# Fitting a nanobody to the nicking enzyme V.NaeI

An arginine projects from a helix of the target, and the starting nanobody surrounds it with tyrosines and aspartates. That target is V.NaeI (Vsr), a type II nicking enzyme from Lentzea aerocolonigenes.

Target sequence: MSDKSSRAAARARAHASGTYPAPLNAGRSRNMQANRRSGTKPEAALRSALFKLGYRYRKDFLLRLGDGVKVKPDIVFTARKVAVFIDGCFWHVCPDHGRQPTTNEWYWSPKLRRNVERDRTVNQSLTNAGWRVLRVWEHEELQDAVAAVVDTLHHLEHGFDTSAED

Starting nanobody: DVQLVESGGGLVQAGGSLRLSCAASGFTFSEYYMYWGRQAPGKGREWVSDISTSGGQTSYASSVKGRFTISRDNAKNTLYLQMNNLKPEDTALYYCVKDTYFNSSGWGDVWGQGTQVTVSS

Structure prediction before any mutation:
Amino acid sequence: MSDKSSRAAARARAHASGTYPAPLNAGRSRNMQANRRSGTKPEAALRSALFKLGYRYRKDFLLRLGDGVKVKPDIVFTARKVAVFIDGCFWHVCPDHGRQPTTNEWYWSPKLRRNVERDRTVNQSLTNAGWRVLRVWEHEELQDAVAAVVDTLHHLEHGFDTSAED
Amino acid sequence: DVQLVESGGGLVQAGGSLRLSCAASGFTFSEYYMYWGRQAPGKGREWVSDISTSGGQTSYASSVKGRFTISRDNAKNTLYLQMNNLKPEDTALYYCVKDTYFNSSGWGDVWGQGTQVTVSS
């Protein structure tokens, strides 16, 4: 991509709103899906990278949000109230798979809409409960996903009232 | 085991009404979106309507919007489809479906056996 500053801005907005950040690198870069081909699941790759950097978190931790919403984020920082989701490409028609005639649109179109609705509901319920939500695509580069998590944790450590002046 | 048992189908004249029910068991019903699908004779399957876990969000295929109403009773583990102003093109086998949210391990909707709706002109 030739417009890195625009993608960086989009990434910051997605991060702040708990949506998907835009990829920082396009094309042939390695990503968390490539680790899947090596037998490593995308969430395991991100968890391992964070662990090696000294971060500690919960996996498979059930969050009960009090409005009837239950969710198990892929990575949970309980003390900092940060929830991280690694989402598969089935949220959107992947460019690599979308070049063939579409079949089963009767199934996939409403399925994808429902998934977006549930993501939005989960994000809102987590936010209402004081959680910061980060969603990353499984096709993103591991380094970009790590950076997004670290940036989120770093932002919360500085706080809104004081971190903007530091 | 997940079980979804549809009922309430039958023969009805055009313009008439039917209410379908789906009794759900083997899972925590209130934690899942549910939907209705249908398959007309000699045709492919079609999504009809879906409903959120609480019932607060509903969606409809354009062909049934304004005529069909999806609802659920989480205390009774039951999904409903109220079908009004039925048309011959609504003739189909209607399926209750448990929708699976992506962030659980594995994907896999579960379909019931279906209930037949036949609308005569």

The arginine is Arg114, and its helix also carries Lys111, Arg113 and Arg118. Numbering runs sequentially along each chain, not by an antibody scheme. All structures here are computed, so every effect on binding is a prediction, not a measurement. Each mutant is built on and compared with the working design, the best variant so far.

## 1. E31Y

Binder Glu31, in CDR1, lies against target Lys70 and forms a salt bridge with it. What happens when tyrosine takes its place?

Result: Predicted binding is far weaker. The nanobody has no reliable placement, so the lost charge pair is only a possible cause.

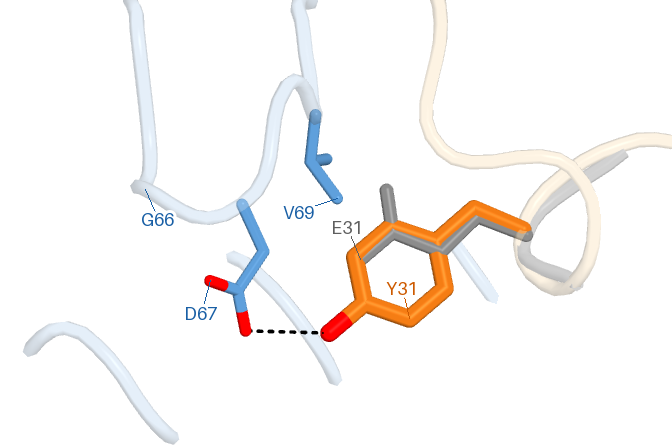
E31Y, with the old binder laid onto the new pose, shows the old side chain in gray, the new in orange, and target Gly66, Asp67 and Val69 in blue. Throughout, dashed lines are the polar contacts of just the one model drawn; the text goes by what most predictions agree on, which may be fewer bonds.

## 2. Y35I

Also in CDR1, Tyr35 rests against target Arg114. How does isoleucine compare?

Result: The predicted effect is probably negative, and Tyr35 stays. Isoleucine still touches Arg114, but the pose shifts: binder Phe102 reaches target His92, and binder Asn103 trades target Phe85 for Trp91. A ring may suit arginine's flat, charged end better than a branched chain does.

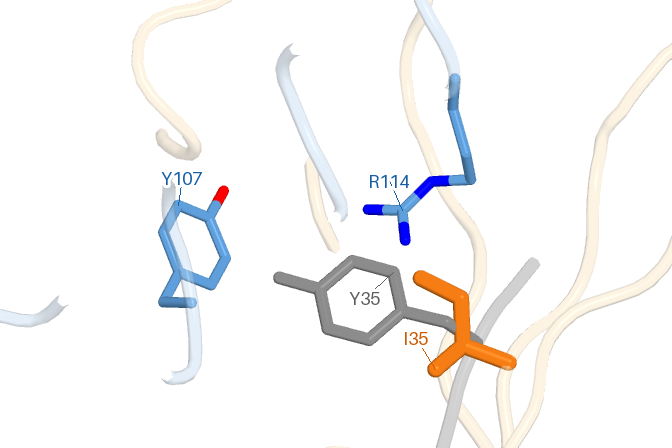
Y35I beside target Tyr107 and Arg114.

## 3. Y33K + Q57N

Tyr33 in CDR1 leans on target Arg114 and Arg118, while Gln57 in CDR2 only grazes target Glu117 and Thr121. What follows from making them lysine and asparagine?

Result: The predicted effect is strongly negative, and no dependable pose emerges. The arginines could repel lysine, though this mutant cannot separate the edits.

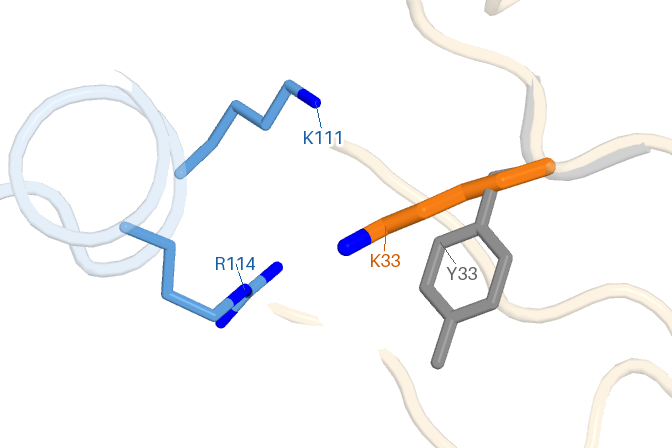
Y33K in overlay, with target Lys111 and Arg114.

## 4. F102H + G108I

In CDR3, Phe102 sits against target Trp91, and Gly108 has no consistent partner. What do histidine and isoleucine do in their places?

Result: Predicted binding is stronger, and both edits enter the working design. His102 keeps the Trp91 contact and adds a backbone hydrogen bond to target His92, while Ile108 meets target Ala14 and Tyr20. The pose shifts, and binder Asn103 leaves target Phe85. The hydrogen bond, the added nonpolar packing or both could explain the gain.

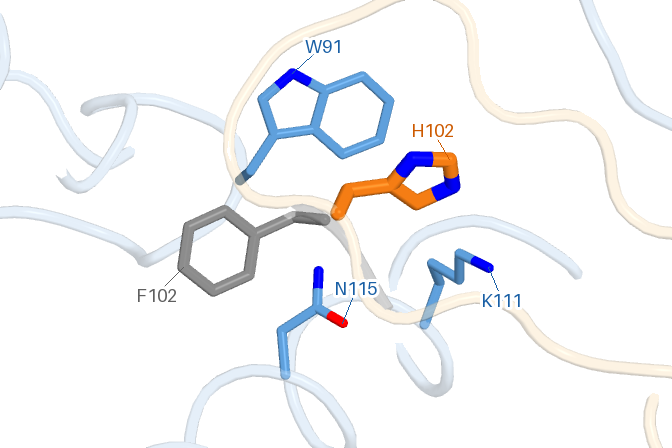
F102H in overlay, with target Trp91, Lys111 and Asn115.

## 5. Y33K

Return to binder Tyr33, whose starting partners are target Arg114 and Arg118. What does lysine do here on its own?

Result: Predicted binding is much weaker, with the pose left uncertain. Y33K is therefore enough to do the damage, plausibly because it removes a ring that can stack with arginine and adds a repelling charge.

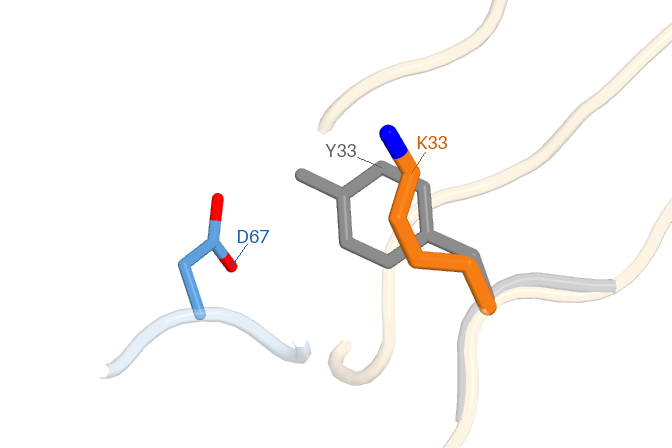
Y33K in overlay, with target Asp67.

## 6. D50S + H102F

Asp50 in CDR2 forms salt bridges with target Arg113 and Arg114, and binder His102 contacts target Trp91 and His92. Suppose the first becomes serine and the second returns to phenylalanine: what then?

Result: A large negative effect is predicted, without a trustworthy pose. Since the starting design docks with Phe102, suspicion falls on the lost salt bridges, but D50S is not tested alone.

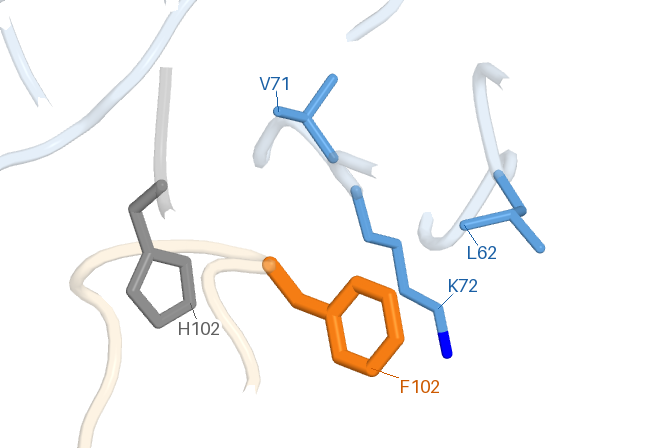
H102F in overlay, with target Leu62, Val71 and Lys72.

## 7. D109Y

Asp109 in CDR3 touches and hydrogen-bonds to target Tyr107, and pairs with the charge of target Lys111. How does tyrosine fare in this spot?

Result: Predicted binding is far weaker, and the binder's position is unresolved. Tyrosine cannot make the salt bridge, and its bulk may also crowd the helix.

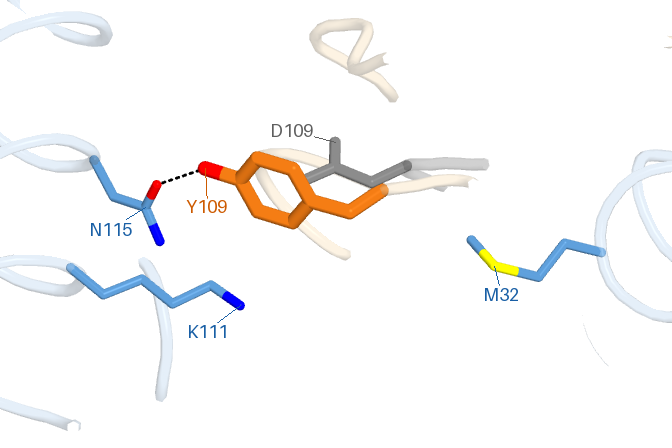
D109Y in overlay, with target Met32, Lys111 and Asn115.

## 8. S59Y + W107E

Ser59 in CDR2 hydrogen-bonds to target Arg113, while the binder's Trp107, in CDR3, makes no lasting contact. What should we expect from tyrosine and glutamate, respectively?

Result: The predicted effect is positive, so both edits are carried forward. In a shifted pose, Tyr59 lies along Arg113 and hydrogen-bonds to target Glu117. Binder Glu107 has no regular partner at this stage. Tyrosine's reach offers one explanation, but extra negative charge near a basic site could also contribute.

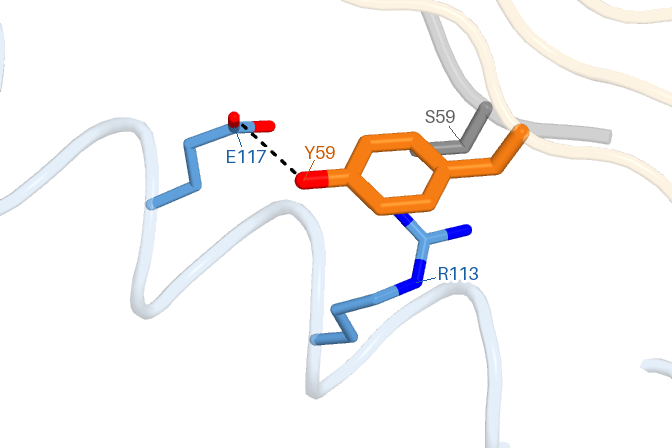
S59Y beside target Arg113 and Glu117.

## 9. D99Q

Asp99 in CDR3 makes salt bridges with target Lys111, Arg114 and Arg118. What difference does glutamine, longer and neutral, make?

Result: Much weaker binding is predicted, and no convincing pose remains. An amide can hydrogen-bond but cannot offset this cluster of positive charges, which is the likely problem.

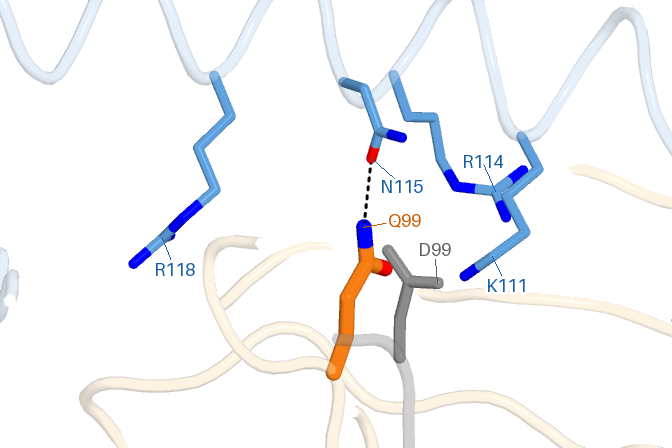
D99Q with target Lys111, Arg114, Asn115 and Arg118.

## 10. N103S

In the working design, Asn103 of CDR3 hydrogen-bonds to the backbone of target Lys72. What if it shrinks to serine?

Result: Predicted binding is essentially unchanged, and the edit is not kept. Ser103 only brushes target Val71, Lys72, Asp74 and Phe85, but binder Ser104 now settles against Lys72, which may compensate.

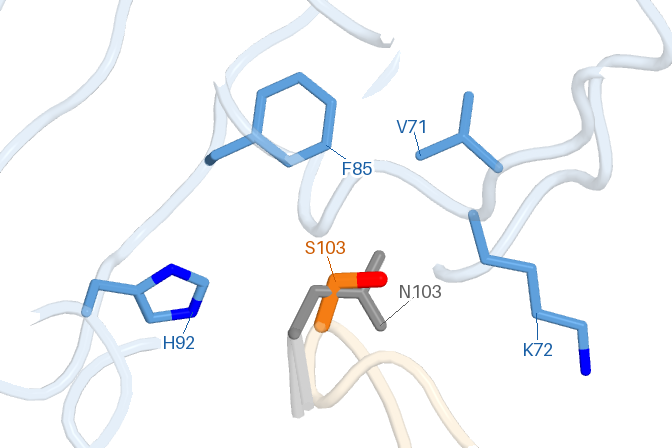
N103S near target Val71, Lys72, Phe85 and His92.

## 11. N103D

Stay with binder Asn103 and its bond to the backbone of target Lys72. What about aspartate, similar in shape but charged?

Result: Predicted binding is far stronger, and Asp103 joins the working design. It keeps that bond and fits against target Val71 and Lys72. Its neighbors gain too: Tyr101 reaches target Val71, the His102 backbone bonds to target Asn115, and Ser104 pairs backbone to backbone with target Lys72. Binder Glu31 loses its salt bridge to target Lys70. The charge, which asparagine and serine both lack, may help seat the whole loop.

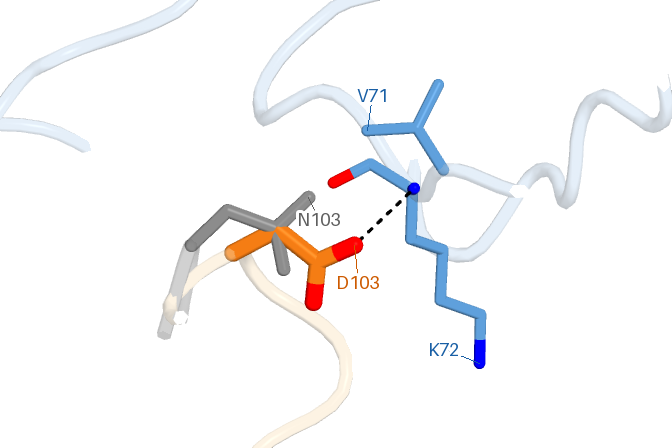
N103D in overlay, with target Val71 and Lys72.

## 12. Y101E + S105E

Tyr101 in CDR3 nestles among target Val71, His92, Asn115, Arg118, Asp119 and Val122, hydrogen-bonding to Asp119 and Arg135. Binder Ser105 touches target Lys72. How does this basic site respond to glutamate at both positions?

Result: The predicted effect is strongly negative. The pose moves, Glu101 holds only Arg118, and Glu105 forms a salt bridge with target Arg36. Binder Tyr32 also lets go of target Lys70. Losing the enclosed ring probably outweighs the new charge pair, although neither edit is tested separately.

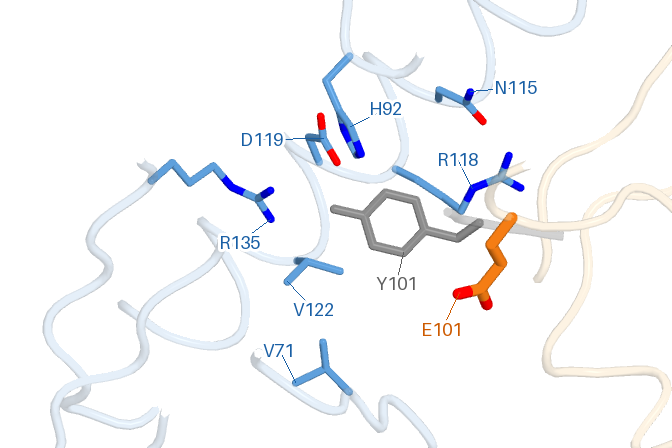
Y101E with target Val71, His92, Asn115, Arg118, Asp119, Val122 and Arg135.

## 13. Y59K + S104I

Binder Tyr59 spans target Arg113 and Glu117. Binder Ser104 hydrogen-bonds to the target backbone at Lys72 and Pro73 and touches Asp74. Where do lysine and isoleucine take us?

Result: Predicted binding is much weaker. Lys59 forms a salt bridge with Glu117 but brings its positive charge close to Arg113. Ile104 leaves the Lys72 loop for target Arg7, Arg36 and Glu43, and binder Tyr101 loses target Val71. Repulsion and lost hydrogen bonds are both plausible causes.

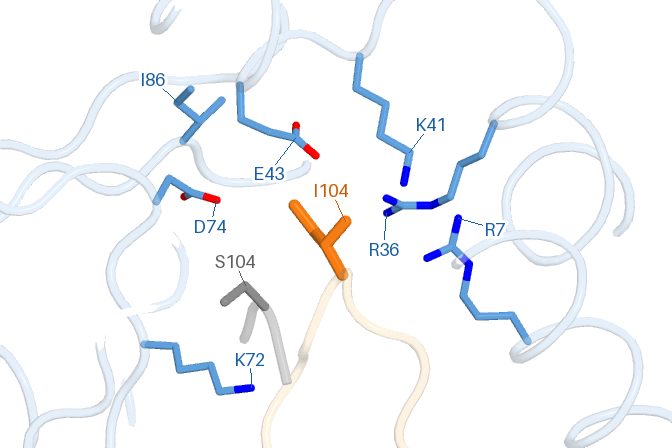
S104I among target residues including Arg7, Arg36, Glu43, Lys72 and Asp74.

## 14. Y35D + D103W

Binder Tyr35 contacts target Arg114, and binder Asp103 sits against target Val71 and Lys72. What comes of aspartate at the first position and tryptophan at the second?

Result: The predicted effect is large and negative. With no reliable pose, contacts cannot tell us why. Tryptophan may be too bulky, or Arg114 may need the ring beside it.

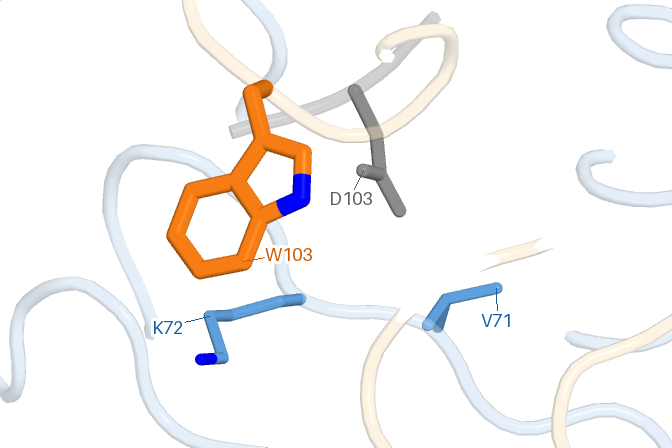
D103W with target Val71 and Lys72.

## What this target wants from a binder

The best design overall is mutant 11, carrying S59Y + F102H + N103D + W107E + G108I. Its predicted binding is far stronger than that of the starting nanobody.

Final sequence: DVQLVESGGGLVQAGGSLRLSCAASGFTFSEYYMYWGRQAPGKGREWVSDISTSGGQTYYASSVKGRFTISRDNAKNTLYLQMNNLKPEDTALYYCVKDTYHDSSGEIDVWGQGTQVTVSS

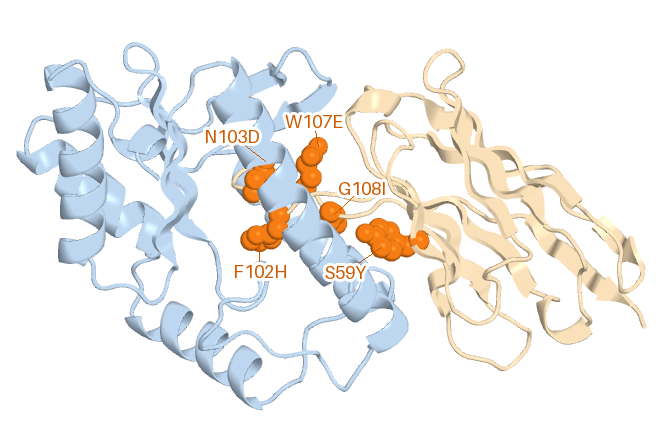
The final complex, with the target in pale blue, the binder in pale orange and side chains that differ from the start as orange spheres.

Against the target's basic helix, the predictions favor acids and aromatic rings together. Binder Asp50, Asp99 and Asp109 supply the salt bridges, while Tyr33, Tyr35 and Tyr59 lie against the arginines. Single edits give the clearest support for Tyr33, Asp99 and Asp109. The framework extends this surface, with Arg45 and Trp111 on target Trp106, and Trp47 on target Pro110.

Beside the helix, the models favor a closely seated CDR3: an enclosed tyrosine at 101, a ring at 102 against target Trp91, aspartate at 103 and a small hydrogen-bonding residue at 104. Among these, only position 103 is edited alone. In the final model, binder Glu31 also pairs with target Arg64, and binder Glu107 with target Lys70.

The predictions argue against placing lysine beside the target's arginines, removing the salt-bridging acids and, less certainly, adding bulk at 103 or 104. Negative charge alone is no recipe, since both mutants that trade an interface tyrosine for an acid have far weaker predicted binding. The favored binder keeps its rings and sets its acids beside them.